The target is a bacterial class I SAM-dependent methyltransferase.

Target sequence: MSKFDLVAELFQDIPYMRQFEAEILRDLILQEGARKIIEVGFYQGKSSAYIGAILEDQGEEGSLLTLDMASARRHRPNIEDLLEKAGLAQRVTPIFCKRSYTWELQRLISAPERPLFDFCYFDGGHTWDSTGFGVLLIDMLLRPGGLLLLDDMDWTMSRSKHYQSKPELLRKFDADEVESKPVRLVWDTVLTHLGYEQVREYPDAHWGLARKPF

Starting minibinder sequence: ATEAELDILYAELRDILKNNVDTITVDEALERIQAIAAAAGITLTPDDIDDMEDFIISLLEKLAR

Backbone model:
């Protein structure tokens, strides 16, 4: 049994990343030959476990660095529990950020030898500011020709349970921003400015795949 | 709050959210967990409250997908 199949079996009841989405991700990672992967947003860690499993099935090299807010540790099970159960703790390194994953990205960028990643799965914050700044920082951490996979391409503030439950917060935003798709705006504007090739979208996963210029 | 106290409160918070996912708001979940903390004599710092809010937001946003 492959690690991929083990993760699919063990974590059927863990939310997010459906098996067909994980299969697309496996094909992308294998076709690219991606070894060094960064993820923003891991929640309970199902996507992280899948990526770790893909890397393990591929061979002895390969690692995932994944970031979320410290509160993500409060899920039961959490990412550390999933990684232990699947035997993937040596493949996947979670970082629990106190206030902002962008500060941790800054630490990586400013390191004496900046790491460069082959592939980024970006499932972080959905707003214009967090997505736009996060993507600009990820660009500095992707190797030339590296891949960026954006989640939540169709997310809007107006459909968010968080913003729907807080009308006072929602009133702080312009009406066009509330109805906008900020991830798609970053895809259309920031990535275009940076010279990315928009390779394709996966509508059923709400994903956009882009390639950093060589 | 201590880690042991937070473990108790987060267990209560997960139950609240699981049982009320379609109807509960972020502010209502925060009010309920703060009331539980107060009844148990547990002091929540502003950082504790911010962390709980982040947890609630993340869980409810992911469930809306």
């Amino acid at each position: 049994m492959s690690k991929f199949d083990l993760v699919a079996e063990l974590f059927q009841d863990i939310p997010y990343m459906r098996q067909f989405e994980a299969e697309i991700l496996r094909d992308l990672i294998l076709q690219e030959g991606a070894r060094k992967i960064i993820e923003v947003g891991f929640y309970q860690g199902k996507s992280s476990a899948y990526i770790g499993a893909i890397l393990e099935d591929q061979g002895e090299e390969g690692s995932l660095l994944t970031l979320d807010m410290a509160s993500a540790r409060r899920h039961r099970p959490n990412i550390e529990d999933l990684l232990e159960k699947a035997g993937l703790a040596q493949r996947v390194t979670p970082i629990f950020c106190k206030r902002s994953y962008t500060w941790e990205l800054q630490r990586l960028i400013s390191a004496p030898e900046r790491p460069l990643f082959d592939f980024c799965y970006f499932d972080g914050g959905h707003t214009w500011d967090s997505t736009g700044f996060g993507v600009l920082l990820i660009d500095m951490l992707l190797r030339p020709g590296g891949l960026l996979l954006l989640d939540d391409m169709d997310w809007t503030m107006s459909r968010s349970k968080h913003y729907q439950s807080k009308p006072e917060l929602l009133r702080k935003f312009d009406a066009d921003e509330v109805e906008s798709k900020p991830v798609r705006l970053v895809w259309d504007t920031v990535l275009t400015h940076l010279g990315y090739e928009q390779v394709r979208e996966y509508p059923d996963a709400h994903w956009g795949l882009a390639r950093k210029p060589f | 709050a201590t880690e042991a106290e937070l473990d108790i409160l987060y267990a209560e918070l997960r139950d609240i959210l699981k049982n009320n996912v379609d109807t509960i708001t972020v502010d209502e979940a925060l009010e309920r967990i703060q009331a539980i903390a107060a009844a148990a004599g547990i002091t929540l710092t502003p950082d504790d409250i911010d962390d709980m809010e982040d947890f609630i937001i993340s869980l409810l946003e992911k469930l809306a997908r």

All structures and binding effects described here are predicted by computation, and none has been measured.

## Candidate 1: Y10Q/A64Y

Problem: The starting design is the first parent. Its Y10, in helix 1, rests against target R74, and its A64, in helix 3, against target K161. Does Y10Q/A64Y sacrifice predicted binding strength?

Solution: Yes, predicted strength falls, and the parent stays. The candidate has no reliable bound structure, and neither mutation can be blamed individually.

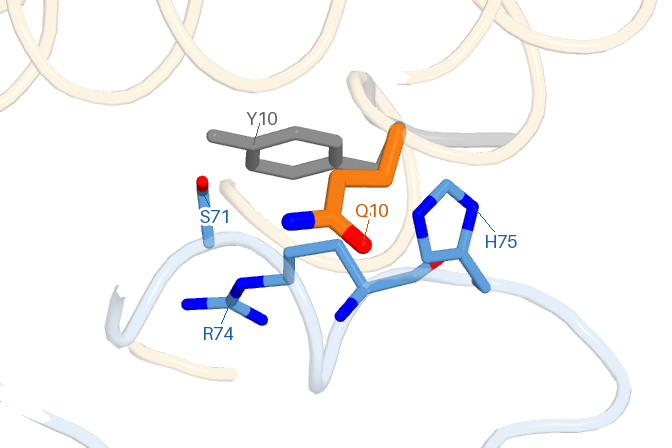
Y10Q is overlaid on the parent's pose near target S71, R74 and H75, with the old side chain gray, the new one orange and target residues blue. Here and below, any dashes link polar atoms that lie close in one sampled model; some don't hold up in repeat predictions, and the text doesn't count them.

## Candidate 2: D51L

Problem: Binder D51, in helix 3, only grazes target S71. Predict the consequence of D51L for target engagement.

Solution: Predicted engagement is about the same, so the parent is kept. Leucine brushes target A70 and S71, while binder E61 stops packing against target H162. Such light hydrophobic contact probably adds little.

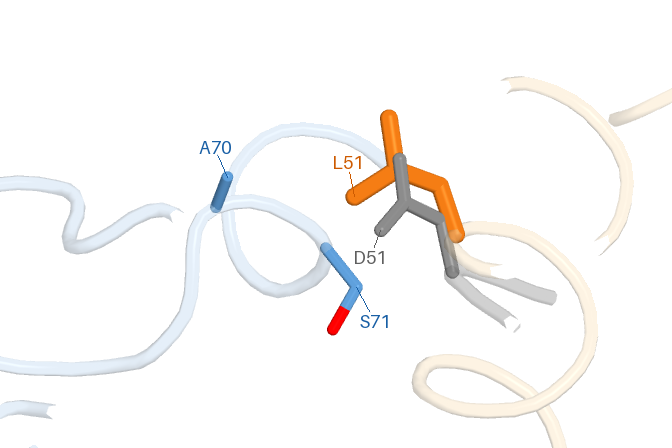
D51L is shown with target A70 and S71.

## Candidate 3: A64Q

Problem: Binder A64, at the end of helix 3, lies against target K161. Could A64Q weaken the interaction?

Solution: Unlikely; it is predicted to stay similar, and the mutation is not adopted. Glutamine packs against target S160 and K161 and hydrogen-bonds to S160 and the K161 backbone. Binder E61 loses its packing with S160, which may offset these gains.

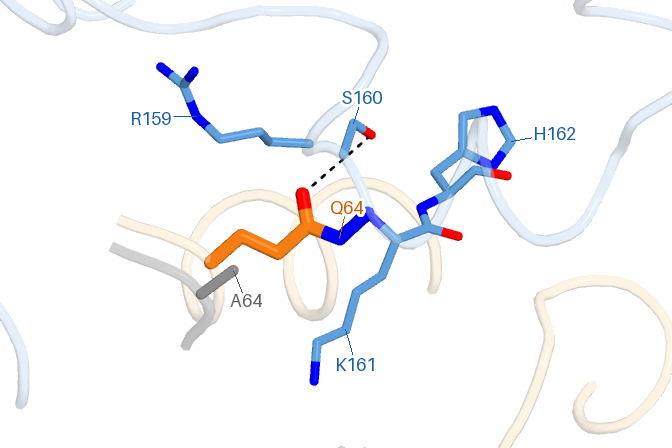
A64Q is shown with target R159, S160, K161 and H162.

## Candidate 4: E3Q

Problem: Binder E3, in helix 1, forms a salt bridge with target R74. Does E3Q compromise recognition of the target?

Solution: Yes, predicted recognition suffers, and the parent stays. The binder cannot be placed with confidence. Glutamine is close to glutamate in size but neutral, which suggests that the negative charge matters beside this arginine.

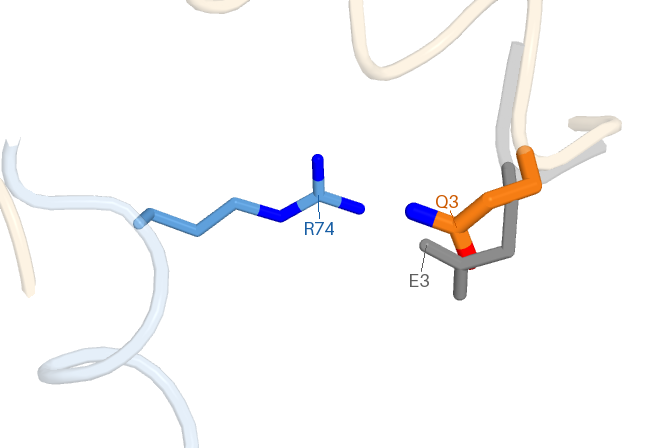
E3Q is shown with target R74.

## Candidate 5: L59Y

Problem: Binder L59, in helix 3, makes slight contact with target Y43. Does L59Y sacrifice predicted binding strength?

Solution: No, predicted strength improves greatly, and this candidate becomes the parent. Tyrosine still only brushes Y43. Binder F55 gains packing against target S71, while binder V21 loses its backbone hydrogen bond to target K161 and binder E61 its packing against target S160. These contacts do not explain so large a gain.

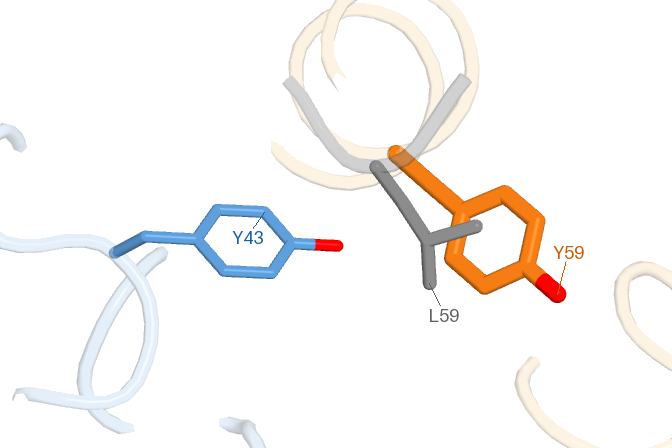
L59Y is shown with target Y43.

## Candidate 6: R14W/S58Y

Problem: Binder R14, in helix 1, hydrogen-bonds to the backbone of target R74 and lies against target R76 despite their like charges. Binder S58, in helix 3, grazes target Y43. Predict the consequence of R14W/S58Y for engagement.

Solution: Much weaker engagement is predicted, and the parent is kept. No dependable pose emerges. Loss of the arginine's hydrogen bond or crowding by either aromatic side chain could be responsible.

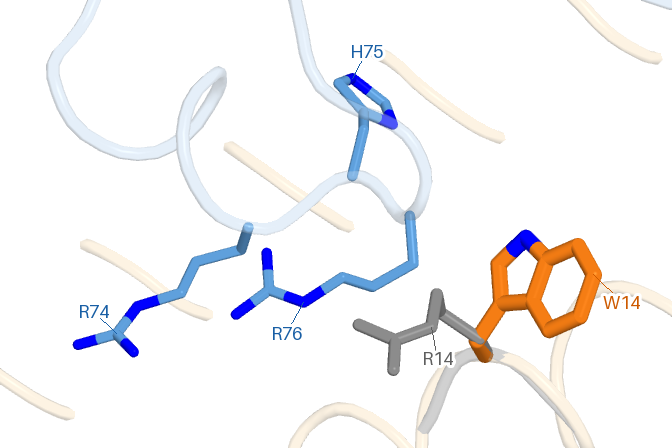
R14W is overlaid on the parent's pose near target R74, H75 and R76.

## Candidate 7: F55L

Problem: Binder F55, in helix 3, nestles against target S71, R74 and H75. Could F55L weaken the interaction?

Solution: Yes, it is predicted to, so the parent stays. Leucine keeps its packing with R74 and H75 but not S71. Binder L6 also loses its packing against target R74, and binder D7 its salt bridge to target R76. The smaller, branched side chain probably covers this patch less well than a flat ring.

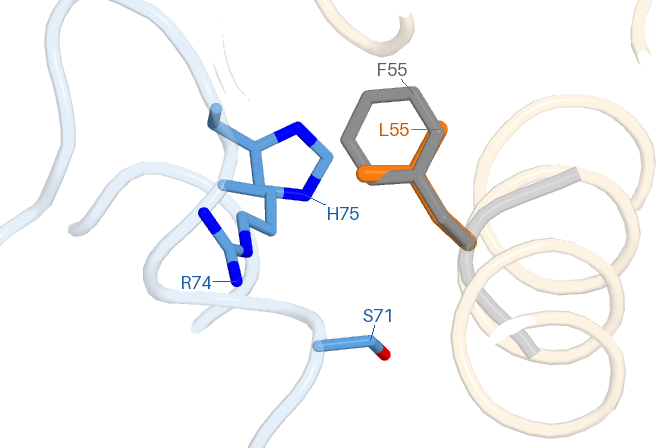
F55L is shown with target S71, R74 and H75.

## Candidate 8: F55Q

Problem: The parent's F55 ring contacts target S71, R74 and H75. Does F55Q compromise recognition?

Solution: Yes, predicted recognition is severely compromised, and F55 is retained. The bound arrangement is uncertain, but a flexible polar amide is probably a poor substitute for a broad nonpolar surface.

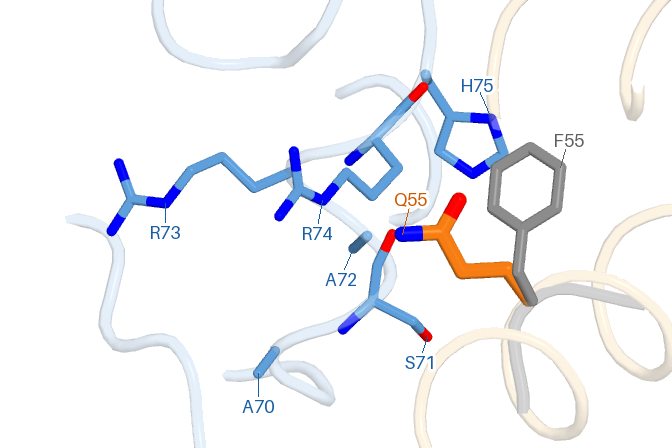
F55Q is overlaid on the parent's pose near target residues A70 through H75.

## Candidate 9: F55M

Problem: Methionine offers a flexible hydrophobic chain where binder F55 meets target S71, R74 and H75. Does F55M sacrifice predicted binding strength?

Solution: Yes, predicted strength drops sharply, and the parent stays. Methionine packs only against H75. Binder E61 gains a hydrogen bond to the backbone of target H162, but the salt bridges from binder D7 to target R76 and binder D47 to target K98 disappear. Hydrophobicity alone seems insufficient here.

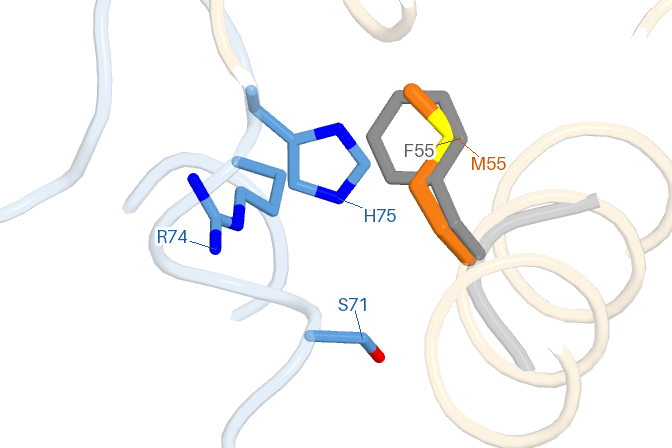
F55M is shown with target S71, R74 and H75.

## Candidate 10: E61Q

Problem: Binder E61, in helix 3, hydrogen-bonds to target W155 and S160 and rests against target H162. Predict the consequence of E61Q for engagement.

Solution: Weaker engagement is expected, and the parent is kept. Glutamine merely grazes target H126, and binder D7 loses its salt bridge to target R76. A charged carboxylate probably accepts the hydrogen bonds at this site better than a neutral amide.

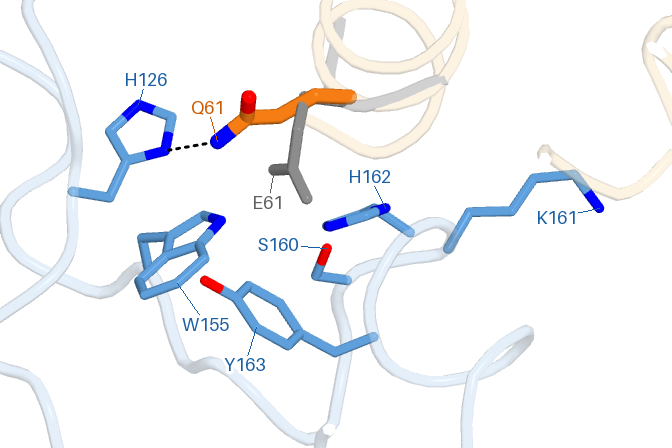
E61Q is shown with target H126, W155 and S160 through Y163.

## Candidate 11: Y10Q/R14Q

Problem: In helix 1, binder Y10 leans on target R74, while binder R14 hydrogen-bonds to that residue's backbone and lies against target R76. Could Y10Q/R14Q weaken the interaction?

Solution: Yes, a much weaker interaction is predicted, and the parent stays. There is no trustworthy pose to inspect. The glutamines may loosen the hold around target R74, though their separate effects are unknown.

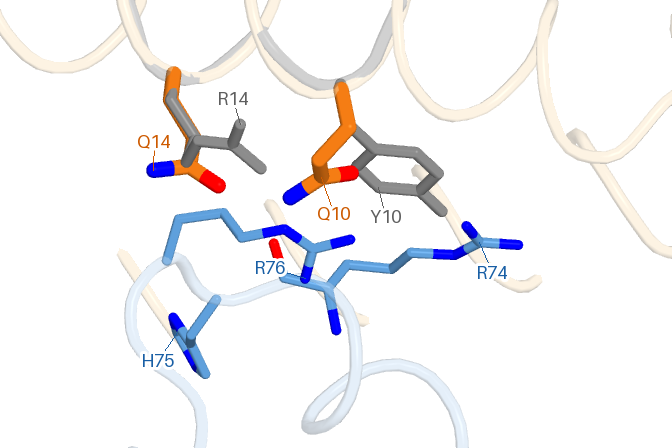
Y10Q/R14Q is overlaid on the parent's pose near target R74, H75 and R76.

## Candidate 12: D54T

Problem: Binder D54, in helix 3, lightly contacts target M69 and S71. Does D54T compromise recognition?

Solution: No, predicted recognition is essentially unaffected, and the parent is kept. Threonine packs against M69, plausibly helped by its methyl group, but the contact appears too modest to matter.

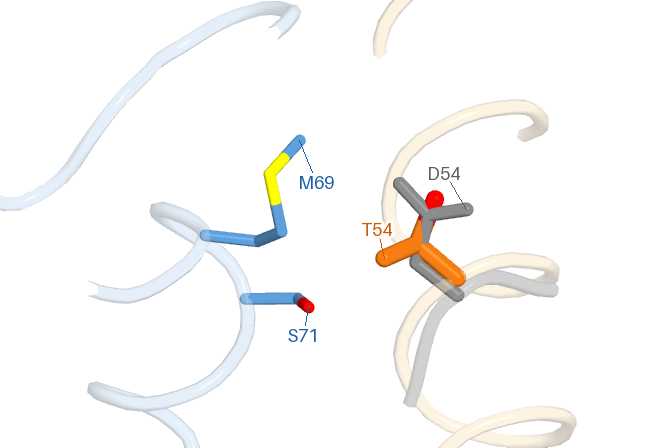
D54T is shown with target M69 and S71.

## Candidate 13: E3K

Problem: Near the start of helix 1, binder E3 pairs with the positive charge of target R74. Does E3K sacrifice predicted binding strength?

Solution: Yes, predicted strength falls, and E3 is retained. Lysine finds no lasting target contact. Binder L6 loses its packing against target R74, and binder D7 its salt bridge to target R76. As with E3Q, removing the negative charge is the likely cause.

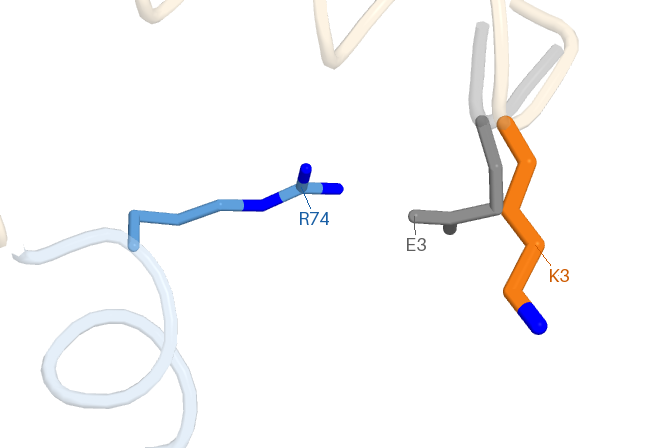
E3K is shown with target R74.

## Candidate 14: A64G/R65K

Problem: At the current parent's C-terminus, A64 skims target R159, S160 and K161, and binder R65 only just reaches target D151. Predict the consequence of A64G/R65K for engagement.

Solution: Stronger engagement is predicted, and both mutations join L59Y in the parent. Glycine has no persistent target contact, while lysine packs against target Y16 and forms salt bridges with target D123, D151 and D152. Binder L60 gains packing against target K161 and H162, and binder E61 a hydrogen bond to H162. Glycine's flexibility may let lysine settle among the aspartates, but neither mutation is tested alone.

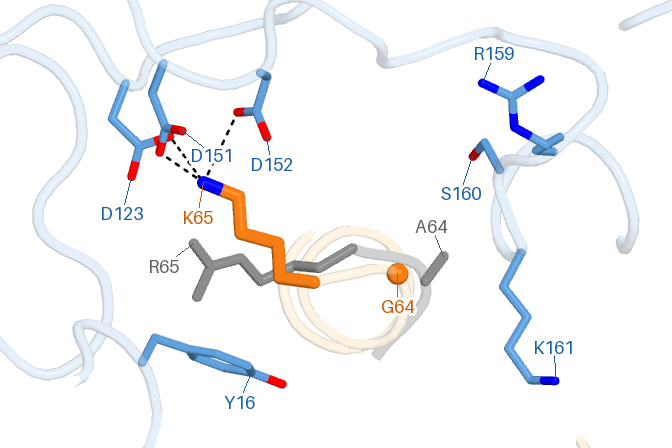
A64G/R65K is shown with target Y16, D123, D151, D152 and R159 through K161.

## Candidate 15: Y10R

Problem: Binder Y10, in helix 1, sits against target R74. Could Y10R weaken the interaction?

Solution: Yes, the predicted interaction is far weaker, and the parent stays. No reliable complex is obtained. An aromatic ring can pack favorably against arginine, whereas another arginine probably brings repulsion. The result also fits the losses in both candidates containing Y10Q.

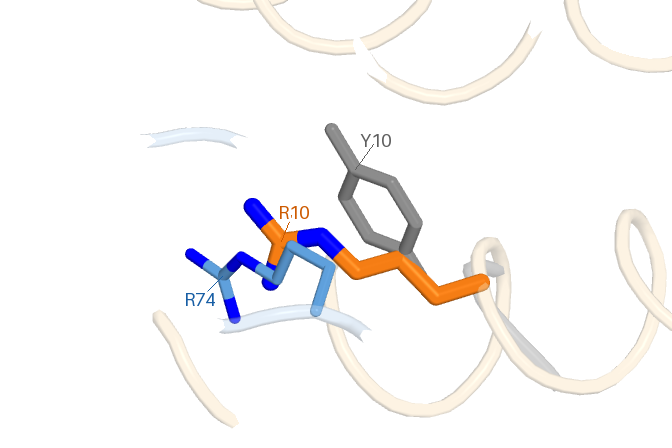
Y10R is overlaid on the parent's pose near target R74.

## Candidate 16: D51E

Problem: Binder D51, in helix 3, has only a glancing contact with target S71. Does D51E compromise recognition?

Solution: No, predicted recognition improves, and D51E is carried into the parent. Glutamate packs against target S71 and R74 and forms a salt bridge with R74, while binder D7 gives up its own bridge to that arginine. Since D51L changes little, the benefit probably comes from combining negative charge with longer reach.

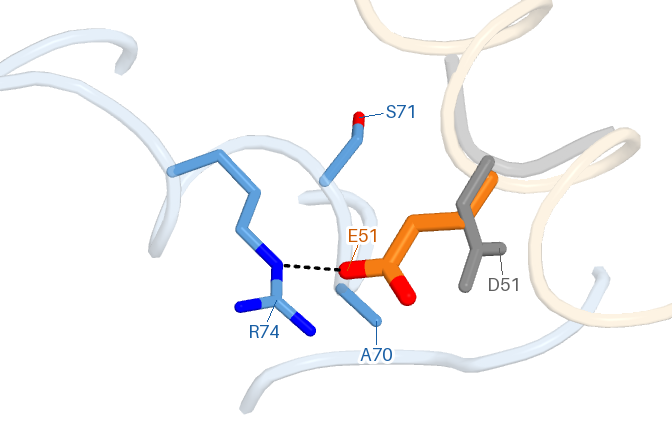
D51E is shown with target A70, S71 and R74.

## Candidate 17: I57Y

Problem: Binder I57, in helix 3, rests against target H162. Does I57Y sacrifice predicted binding strength?

Solution: Yes, predicted strength declines, and the parent stays. Tyrosine still meets H162, and binder L63 gains a backbone hydrogen bond to target Y16. However, binder V26, E51 and L60 lose their packing against target K166, R74 and K161, respectively. The bulkier ring may shift how the binder sits.

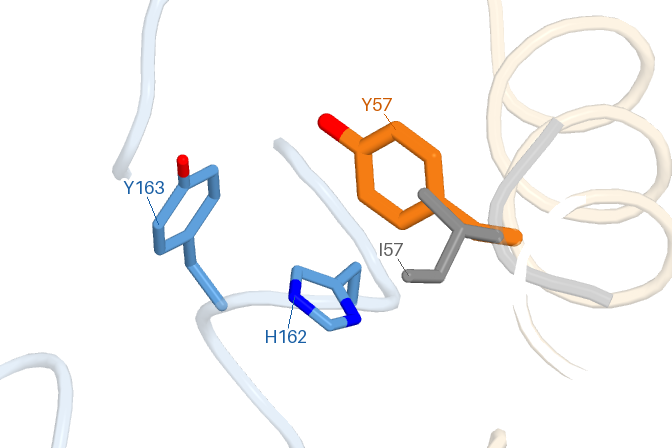
I57Y is shown with target H162 and Y163.

## Candidate 18: F55S

Problem: Binder F55 spans target S71, R74 and H75 from helix 3. Predict the consequence of F55S for engagement.

Solution: Far weaker engagement is expected, and the parent is kept. Serine only brushes S71, and binder E51 loses its packing against target R74. This small polar side chain probably leaves the ring's space unfilled.

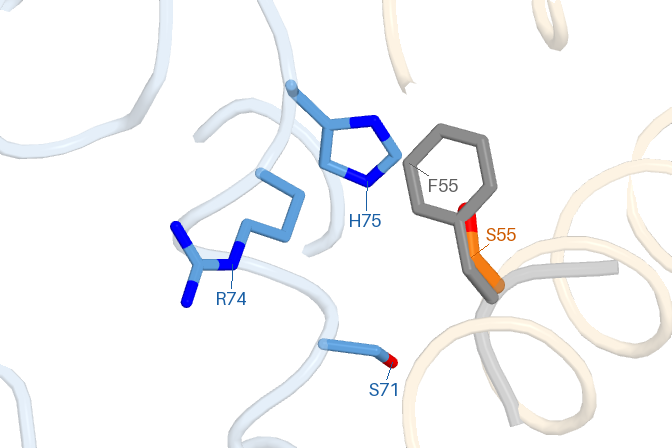
F55S is shown with target S71, R74 and H75.

## What the predictions favor

The best design overall is candidate 16, which carries D51E/L59Y/A64G/R65K. It ranks far above the start in predicted binding, and its interface is modelled with confidence.

Final sequence: ATEAELDILYAELRDILKNNVDTITVDEALERIQAIAAAAGITLTPDDIDEMEDFIISYLEKLGK

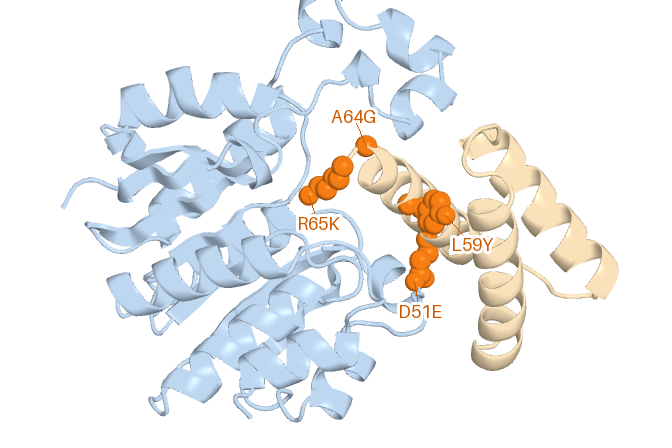
The final complex shows the target in pale blue and the binder in pale orange, with side chains that differ from the start as orange spheres.

Around target S71, R74, H75 and R76, the predictions favor aromatic packing supported by acidic side chains. Binder F55 outperforms every replacement tried, Y10 lies against R74, and E3, D7 and E51 pair with the arginines. Binder R14 seems worth keeping, although it is never mutated alone.

Near target W155 and S160 through H162, they favor glutamate at binder position 61 for hydrogen bonding, with aliphatic packing from I57 and L60. Target D123, D151 and D152 suit a positive binder end, supplied by K62 and by K65 following G64. Tyrosine is strongly favored over leucine at binder position 59, for reasons the contacts leave unclear.

On the binder, the predictions argue against removing the rings at 10 and 55, neutralizing E3 or E61, placing positive charge at 3 or 10, and enlarging I57 to tyrosine. Extra contacts alone, as with A64Q or D54T, need not improve predicted binding.